User: A serine in a loop of the divalent-cation tolerance protein CutA, from Bacillota, sits where the heavy and light chains of a designed antibody Fv meet. What surrounds it in the starting complex?

The target sequence is: MKYCMIEVAFGIKKEANKAVDELLNKRLVASCQILESNSIWNWKQKREQSKEYIVLMKTQFYLQNKIYNVIKNIHSYECFEFAVFELSSCNEDYLNWIESETNK

The starting Fv is: VH: QVQLQQSAAELARPGASVKMSCKASGYTFTDYAIHWIKQRPGQGLEWIGYIFPDNDETEYNQKFRDKTTLTADKSSSTAYMQLSSLTSEDSAVYYCARSELLRDPFDYWGQGTLVTVSA VL: QAVVTQESALTTSPGETVTLTCRSSTGAVTERRFANWVQEKPDHLFTGLIGGTSNRFPGVPARFSGSLIGDKAALTITGAQTEDEAIYFCALLYGKRWVFGGGTKLTVL

Co-folded model of the target and the binder:
Amino acid sequence: MKYCMIEVAFGIKKEANKAVDELLNKRLVASCQILESNSIWNWKQKREQSKEYIVLMKTQFYLQNKIYNVIKNIHSYECFEFAVFELSSCNEDYLNWIESETNK
Amino acid sequence: QVQLQQSAAELARPGASVKMSCKASGYTFTDYAIHWIKQRPGQGLEWIGYIFPDNDETEYNQKFRDKTTLTADKSSSTAYMQLSSLTSEDSAVYYCARSELLRDPFDYWGQGTLVTVSA
Amino acid sequence: QAVVTQESALTTSPGETVTLTCRSSTGAVTERRFANWVQEKPDHLFTGLIGGTSNRFPGVPARFSGSLIGDKAALTITGAQTEDEAIYFCALLYGKRWVFGGGTKLTVL
């Protein structure tokens, strides 16, 4: 059984909160953390900066496509960051928790 | 019944400031963004910006960033837009409209507030 | 800076099908521009019709539909009625910011 952390960046706090609520209610993620960020990038040779909300999700790897579809239906960006990080190791108690909270 | 009731018309001189209101009723005010839109006579619509009243999160059209300030008062379910340093180009009707998420439609609109800037 | 372009005017007849378009200066209009269609009737009466390209607002007549056609967003009125005579604006979402088109005046004769 493979487990992962999924990272998504939102531009709107309400959208991050709605995504978290829907994912937890559907038992697609075991837990979420929402972090505020100062996102910085280049666009057309200018330095751009924006406040964003980074959602870190802990879940089973096989759920990633279902999670992506939930987020796509909420997210307002044309192209949004959705990154899946497979857990190479994690304490067994926490892995058991992830499985129990996401087992359908 | 969802309603957005906007404040009365404003007559102002160049260089002054005006502050208009958009009072929401018939729904939970903090569940929706309030957008502001400008319409000059015989011209189309310009989106000015939004505010999410629950956390005062705002975003502005770059053209209006130095011109406008968006605020909200949760206790009175009212959004405000202040226009500063008025010029004749600010003479327009200003609408508020709501959307739940940013990507959602502007489903209900206020009746508009006419601002006339006269030398 | 993105520019959103609409036909300035279109004429149709009762019972006919008419399609209004909405073009982006940045390229093809995708579902991720969340095209929003708004109707303006006399005395500045604004009514939301369509959001997210094709999602009809409750209470909007079924003759109004939204779609993507080629590189553009489209509002189609199937079986136009005389009360559909109005100005129709589209708006496209770019990041956190909306951009309105210039509006299409639809005449129903």

Reply: That serine is Ser76, in a loop running on to Tyr77 and Glu78 from a helix that ends in Lys72, Asn73 and Ile74. The site also takes in Ile12, a helix bearing Lys13, Lys14 and Lys18, and nearby strands. Binder residues carry H: or L:, target residues have no prefix, and numbering is sequential along each chain. All structures and binding changes here are computational predictions, unconfirmed by measurement.

User: What does L:p.Leu93Tyr do?

Reply: This variant is predicted to bind much worse, so the parent sequence stays. L:Leu93, in CDR-L3, packs against Ser76. With tyrosine there is no reliable model of the complex; the larger, rigid ring may not fit so close to the target loop.

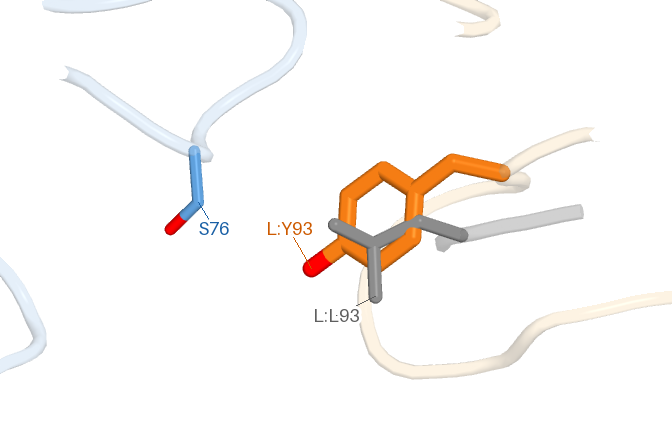
L:p.Leu93Tyr is shown beside Ser76, with the old side chain gray, the new one orange and target residues blue. Throughout, dashed lines are the polar contacts of just the one model drawn; only those that persist from model to model count as bonds in the text.

User: And H:p.Arg103Pro?

Reply: Predicted affinity decreases sharply, and the replacement is dropped. H:Arg103, in CDR-H3, hydrogen-bonds to the backbone of Lys72, Asn73 and His75, rests against Asn73 and Ser76, and bonds to Ser76 through its own backbone. The variant has no dependable pose. Proline lacks both a positive charge and hydrogen-bond donors, and may also distort the CDR.

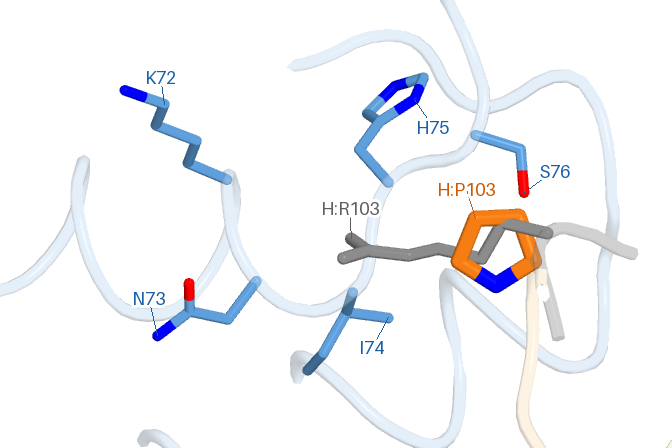
H:p.Arg103Pro is laid onto the parent's pose, near target residues Lys72 to Ser76.

User: How does L:p.Gly95Arg fare?

Reply: It comes out ahead in the prediction and becomes the parent sequence. L:Gly95, in CDR-L3, only grazes Ser76 and Tyr77. Arginine reaches out to lie against Trp41 and Tyr77 and forms a salt bridge with Glu52. Aromatic rings beside a carboxylate suit a long cationic side chain, which probably explains the gain.

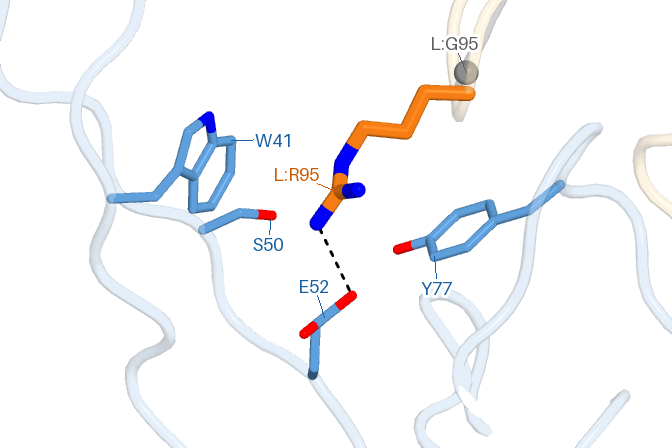
L:p.Gly95Arg is shown with Trp41, Ser50, Glu52 and Tyr77.

User: What about H:p.Tyr50Leu, L:p.Phe34Tyr and L:p.Arg95Met together?

Reply: The predicted effect is strongly negative, and none is kept. In the parent, H:Tyr50 of CDR-H2 touches Ile12, and L:Phe34 of CDR-L1 touches Ser76. Methionine could not form the salt bridge of L:Arg95, but the variant cannot be placed with confidence, and this result does not separate the replacements.

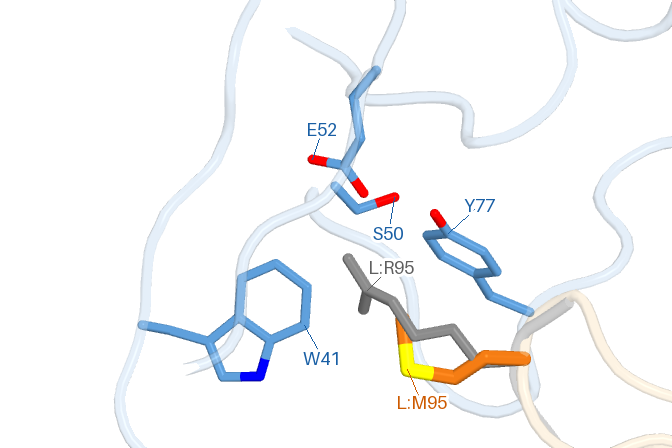
L:p.Arg95Met is shown with Trp41, Ser50, Glu52 and Tyr77.

User: Suppose H:p.Leu101Phe and H:p.Leu102Tyr are combined with L:p.Arg95Asn.

Reply: That is predicted to impair binding severely, leaving the parent unchanged. In CDR-H3, H:Leu101 lies against Lys18 and Ile74, and H:Leu102 against Ile12 and Ser76. No convincing pose emerges. The rings may crowd this surface, or the short, neutral asparagine may give up too much at Glu52.

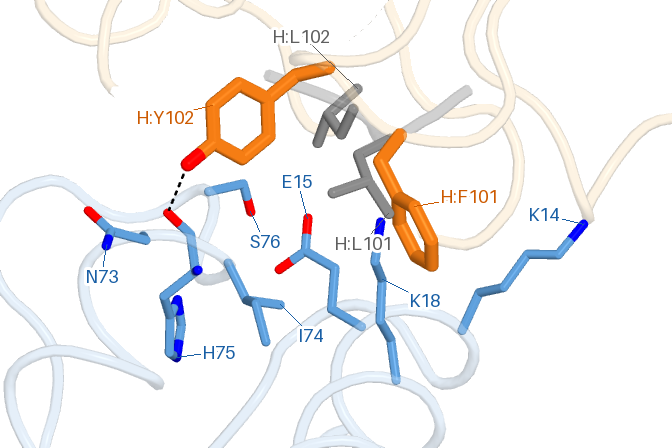
H:p.Leu101Phe and H:p.Leu102Tyr are shown with Lys14, Glu15, Lys18 and Asn73 to Ser76.

User: What happens with L:p.Arg32Phe?

Reply: The variant falls far behind in the prediction and is set aside. L:Arg32, in CDR-L1, hydrogen-bonds to the backbone of Lys72, His75 and Tyr77 and leans on Glu78. Phenylalanine has no side-chain donors to offer backbone carbonyls, a likely reason why no trustworthy complex is modelled.

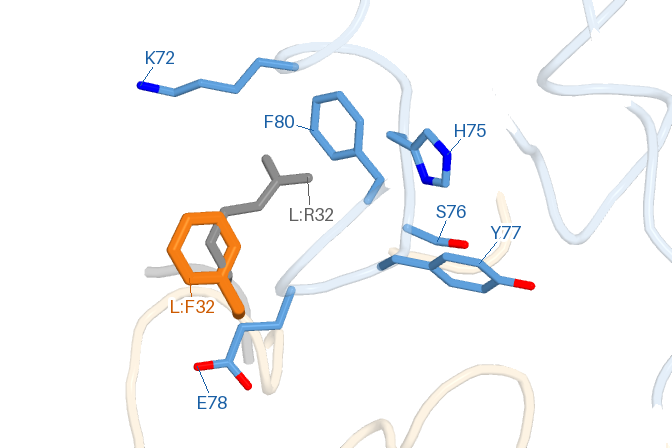
L:p.Arg32Phe is shown with Lys72, His75 to Glu78, and Phe80.

User: And the combination of H:p.Glu100Leu, H:p.Leu102Ile and L:p.Arg95Asp?

Reply: Predicted affinity decreases steeply, so the parent stands. H:Glu100, in CDR-H3, just brushes Lys14 and Lys18, and leucine removes a charge complementary to theirs. Isoleucine reshapes the side chain lying on Ile12 and Ser76, while aspartate reverses the charge facing Glu52. Any could contribute, and the pose is too uncertain to tell.

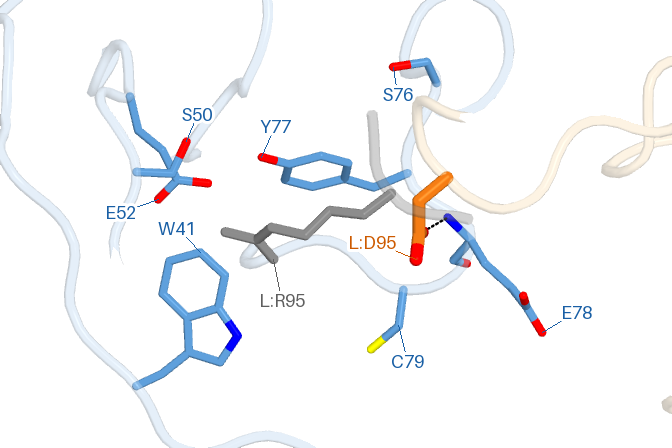
L:p.Arg95Asp is shown with Trp41, Ser50, Glu52 and Ser76 to Cys79.

User: What does L:p.Leu93Phe give?

Reply: It is predicted to bind far worse and is discarded. As with tyrosine, leucine's contact with Ser76 gives way to a model with no reliable placement. Phenylalanine has no hydroxyl, so the aromatic ring itself looks like the problem.

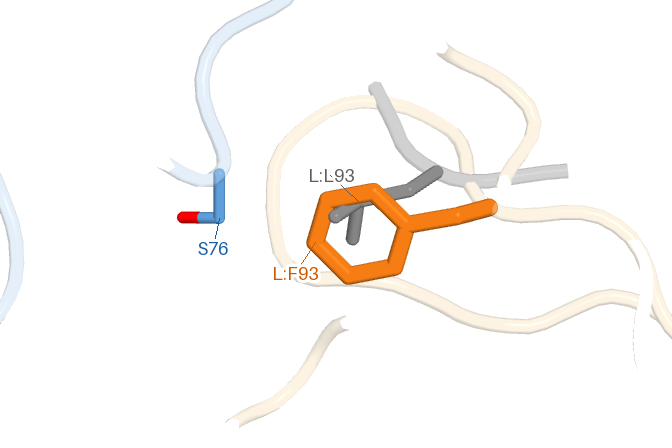
L:p.Leu93Phe is shown beside Ser76.

User: What about L:p.Phe34Tyr alone?

Reply: The predicted effect is heavily negative, and phenylalanine stays. Tyrosine still packs against Ser76, but contacts shift elsewhere. H:Leu101 leaves Lys18, H:Leu102 leaves Ser76, and H:Arg103 trades its backbone partner Lys72 for Ile74. H:Glu59 gains a hydrogen bond to Ser50 and L:Arg97 a salt bridge to Glu48, evidently without compensating. The added hydroxyl may nudge the Fv out of register, and could have sufficed to spoil the earlier combination containing it.

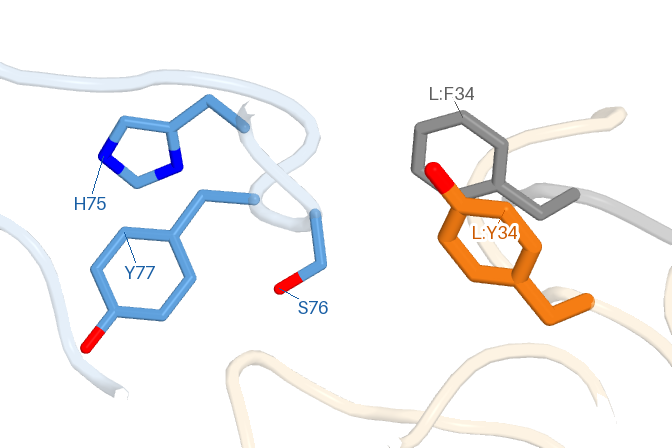
L:p.Phe34Tyr is shown with His75, Ser76 and Tyr77.

User: How does L:p.Arg33Lys compare?

Reply: Predicted affinity increases, and the replacement joins L:Arg95 in the parent sequence. Arginine and lysine at this CDR-L1 position both lie against Glu78 and form a salt bridge with it. The charge pairing is preserved, but the contacts do not explain the preference for lysine.

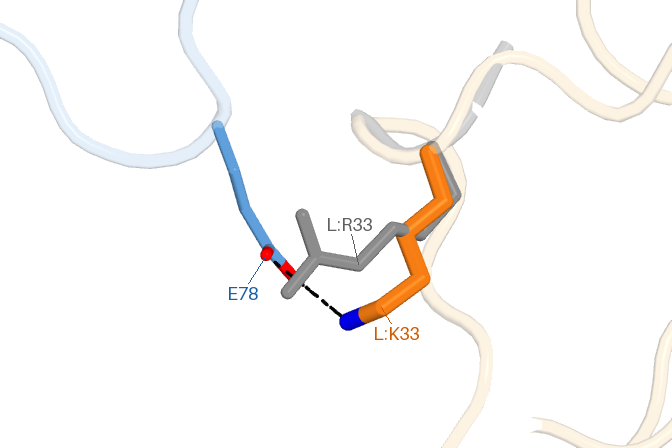
L:p.Arg33Lys is shown beside Glu78.

User: What follows from H:p.Asn55Ala, H:p.Leu101Trp and L:p.Trp98Leu together?

Reply: They are predicted to improve binding, and all are carried forward. H:Leu101 touches Ile74 in the parent, whereas tryptophan spreads over Lys14, Glu15 and Lys18, whose aliphatic stems can support a broad ring. The backbones of H:Asp31 and H:Glu100 gain hydrogen bonds to Lys14. In exchange, H:Phe52 loses Lys14, H:Glu57 loses Tyr53 and H:Leu102 loses Ser76.

Either residue at H:55, in CDR-H2, only skims Lys13, and neither at L:98, in CDR-L3, makes a lasting target contact. H:Trp101 is therefore a plausible contributor, but its share is not isolated.

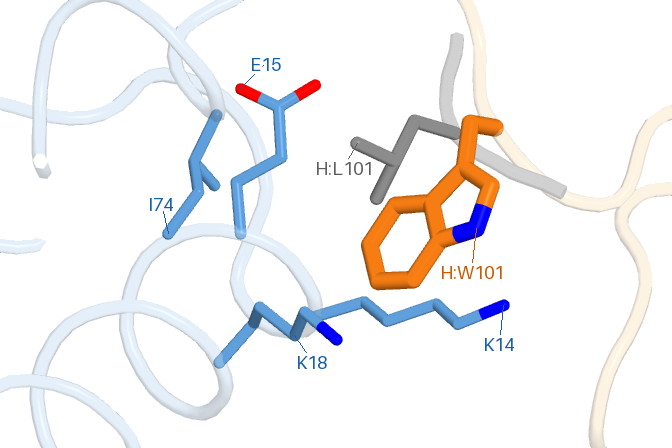
H:p.Leu101Trp is shown with Lys14, Glu15, Lys18 and Ile74.

User: And H:p.Leu102Val with H:p.Arg103Phe and L:p.Arg32Ser?

Reply: This variant comes out far behind in the prediction, and the parent is retained. Valine shortens the side chain on Ile12, and both arginines that bond to the backbone between Lys72 and Tyr77 disappear. Their loss could account for the lack of a credible pose, though no single replacement can be blamed.

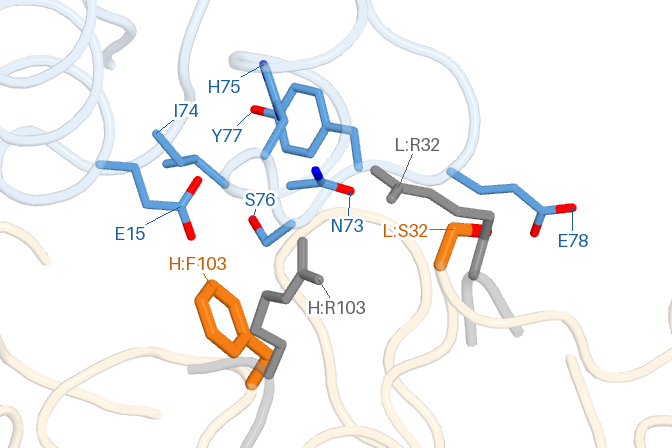
L:p.Arg32Ser and H:p.Arg103Phe are shown with Glu15 and Asn73 to Glu78.

User: What does H:p.Arg103Lys do?

Reply: Predicted binding is essentially unchanged, and arginine stays in the parent. Lysine keeps the hydrogen bond to the Asn73 backbone but loses those to Lys72 and His75, along with the packing on Ser76. Taken with the proline result, this suggests that a long, positive donor at the helix end matters more than arginine's full network.

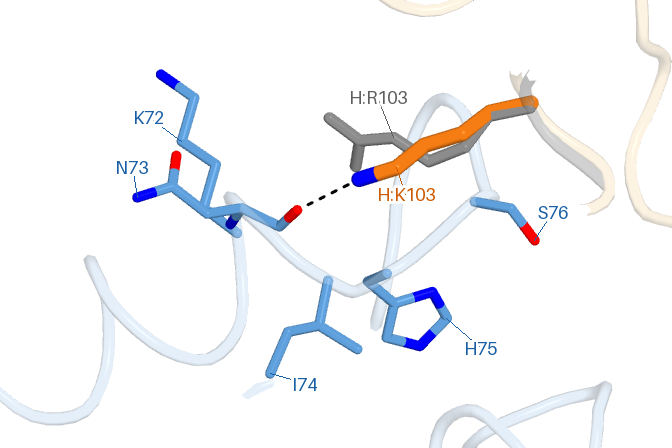
H:p.Arg103Lys is shown with target residues Lys72 to Ser76.

User: What is the effect of H:p.Glu57Arg?

Reply: It is predicted to impair binding greatly and is not adopted. H:Glu57, in CDR-H2, hydrogen-bonds to the backbone of Lys13, presumably accepting from its amide. Arginine cannot play that role and brings positive charge toward Lys13 and Lys14, which may be why the model finds no secure placement.

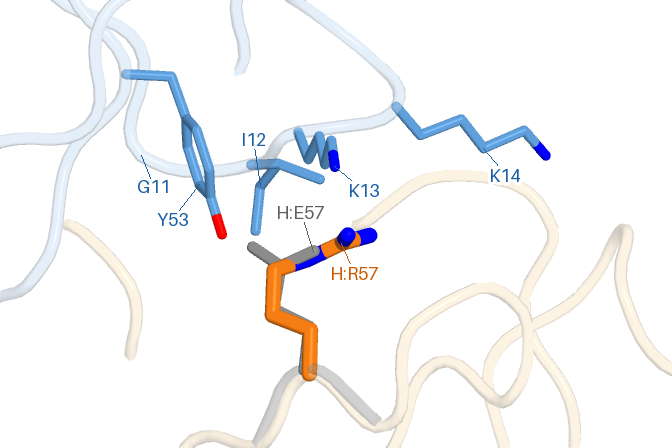
H:p.Glu57Arg is laid onto the parent's pose, near Gly11 to Lys14 and Tyr53.

User: And L:p.Arg95Asp by itself?

Reply: The variant is predicted to bind worse, so arginine remains. Aspartate still touches Tyr77 and bonds to the Glu78 backbone, but loses the Trp41 packing, the Glu52 salt bridge and a hydrogen bond to Tyr77. L:Thr30 also loses its bond to Glu78, L:Lys33 its packing there, and L:Leu93 its contact with Ser76. New packing of H:Glu57 on Ile12 and L:Lys96 on Tyr77 apparently falls short. A short acid seems poorly suited to a position facing Glu52.

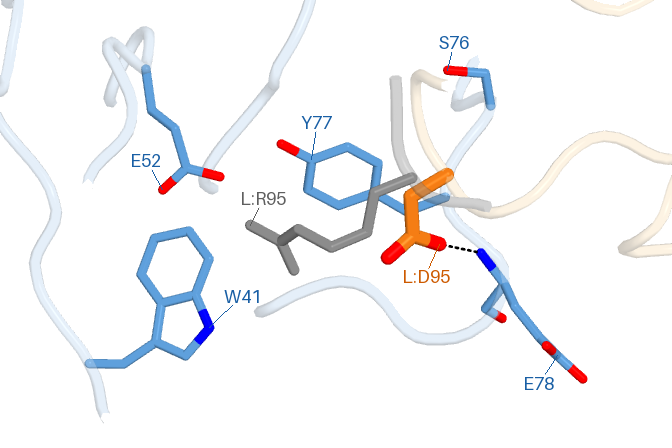
L:p.Arg95Asp is shown with Trp41, Glu52 and Ser76 to Glu78.

User: What about H:p.Trp101Leu, L:p.Lys33Arg and L:p.Arg95Gly together?

Reply: Predicted affinity decreases greatly, and the parent holds. These restore starting residues: leucine touches Lys18 but not Lys14 or Glu15, arginine keeps the Glu78 salt bridge without the packing, and glycine abandons Trp41 and Glu52. H:Asp31 and H:Glu100 lose their bonds to Lys14, and H:Arg103 comes off Ser76, although H:Thr30 and H:Phe52 pick up Lys14 and H:Glu57 meets Ile12. The result supports the three parent residues as a group and suggests that H:Ala55 and L:Leu98 cannot sustain the gains alone.

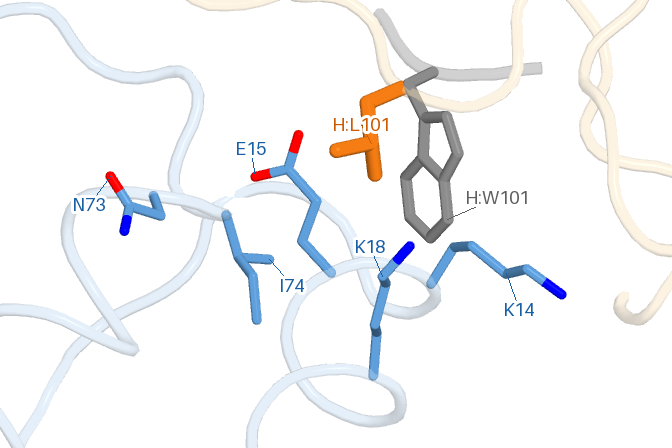
H:p.Trp101Leu is shown with Lys14, Glu15, Lys18, Asn73 and Ile74.

User: Which design is best overall?

Reply: It is the one carrying H:p.Asn55Ala, H:p.Leu101Trp, L:p.Arg33Lys, L:p.Gly95Arg and L:p.Trp98Leu. It is predicted to bind far better than the start, with moderate confidence in the modelled interface.

Its sequence is: VH: QVQLQQSAAELARPGASVKMSCKASGYTFTDYAIHWIKQRPGQGLEWIGYIFPDADETEYNQKFRDKTTLTADKSSSTAYMQLSSLTSEDSAVYYCARSEWLRDPFDYWGQGTLVTVSA VL: QAVVTQESALTTSPGETVTLTCRSSTGAVTERKFANWVQEKPDHLFTGLIGGTSNRFPGVPARFSGSLIGDKAALTITGAQTEDEAIYFCALLYRKRLVFGGGTKLTVL

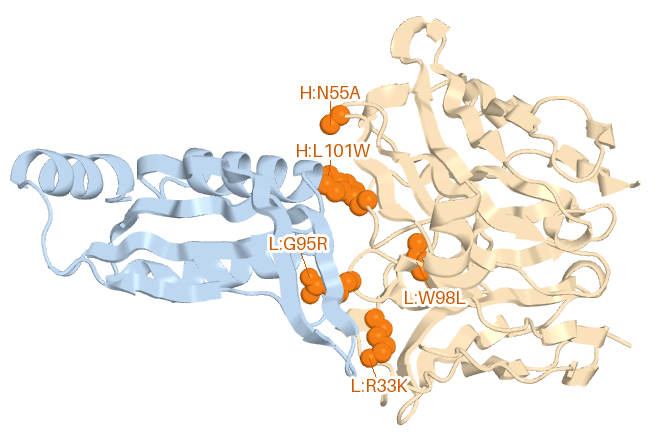
The whole final complex is shown with the target pale blue, the binder pale orange and side chains that differ from the start as orange spheres.

User: What does this target want from a binder?

Reply: The predictions favor positive side chains around the Lys72 to Glu78 segment: arginine at L:32 and arginine or lysine at H:103 for its backbone, and lysine at L:33 for Glu78. Arginine at L:95 suits the patch of Trp41, Tyr77 and Glu52. L:Lys96 bonds to Gly11, Ser50 and Lys51, though no variant tests it.

On the lysine-rich helix, they favor an acceptor such as H:Glu57 at the Lys13 backbone and, less certainly, a broad ring such as H:Trp101 across Lys14, Glu15 and Lys18. H:Leu102 covers Ile12 and is varied only in combinations.

Against Ser76, the predicted preference is for L:Leu93 and L:Phe34 as they are. The changes to avoid are an aromatic ring at L:93 or L:32, a hydroxyl on L:Phe34, proline at H:103, and charge reversal at H:57 or L:95.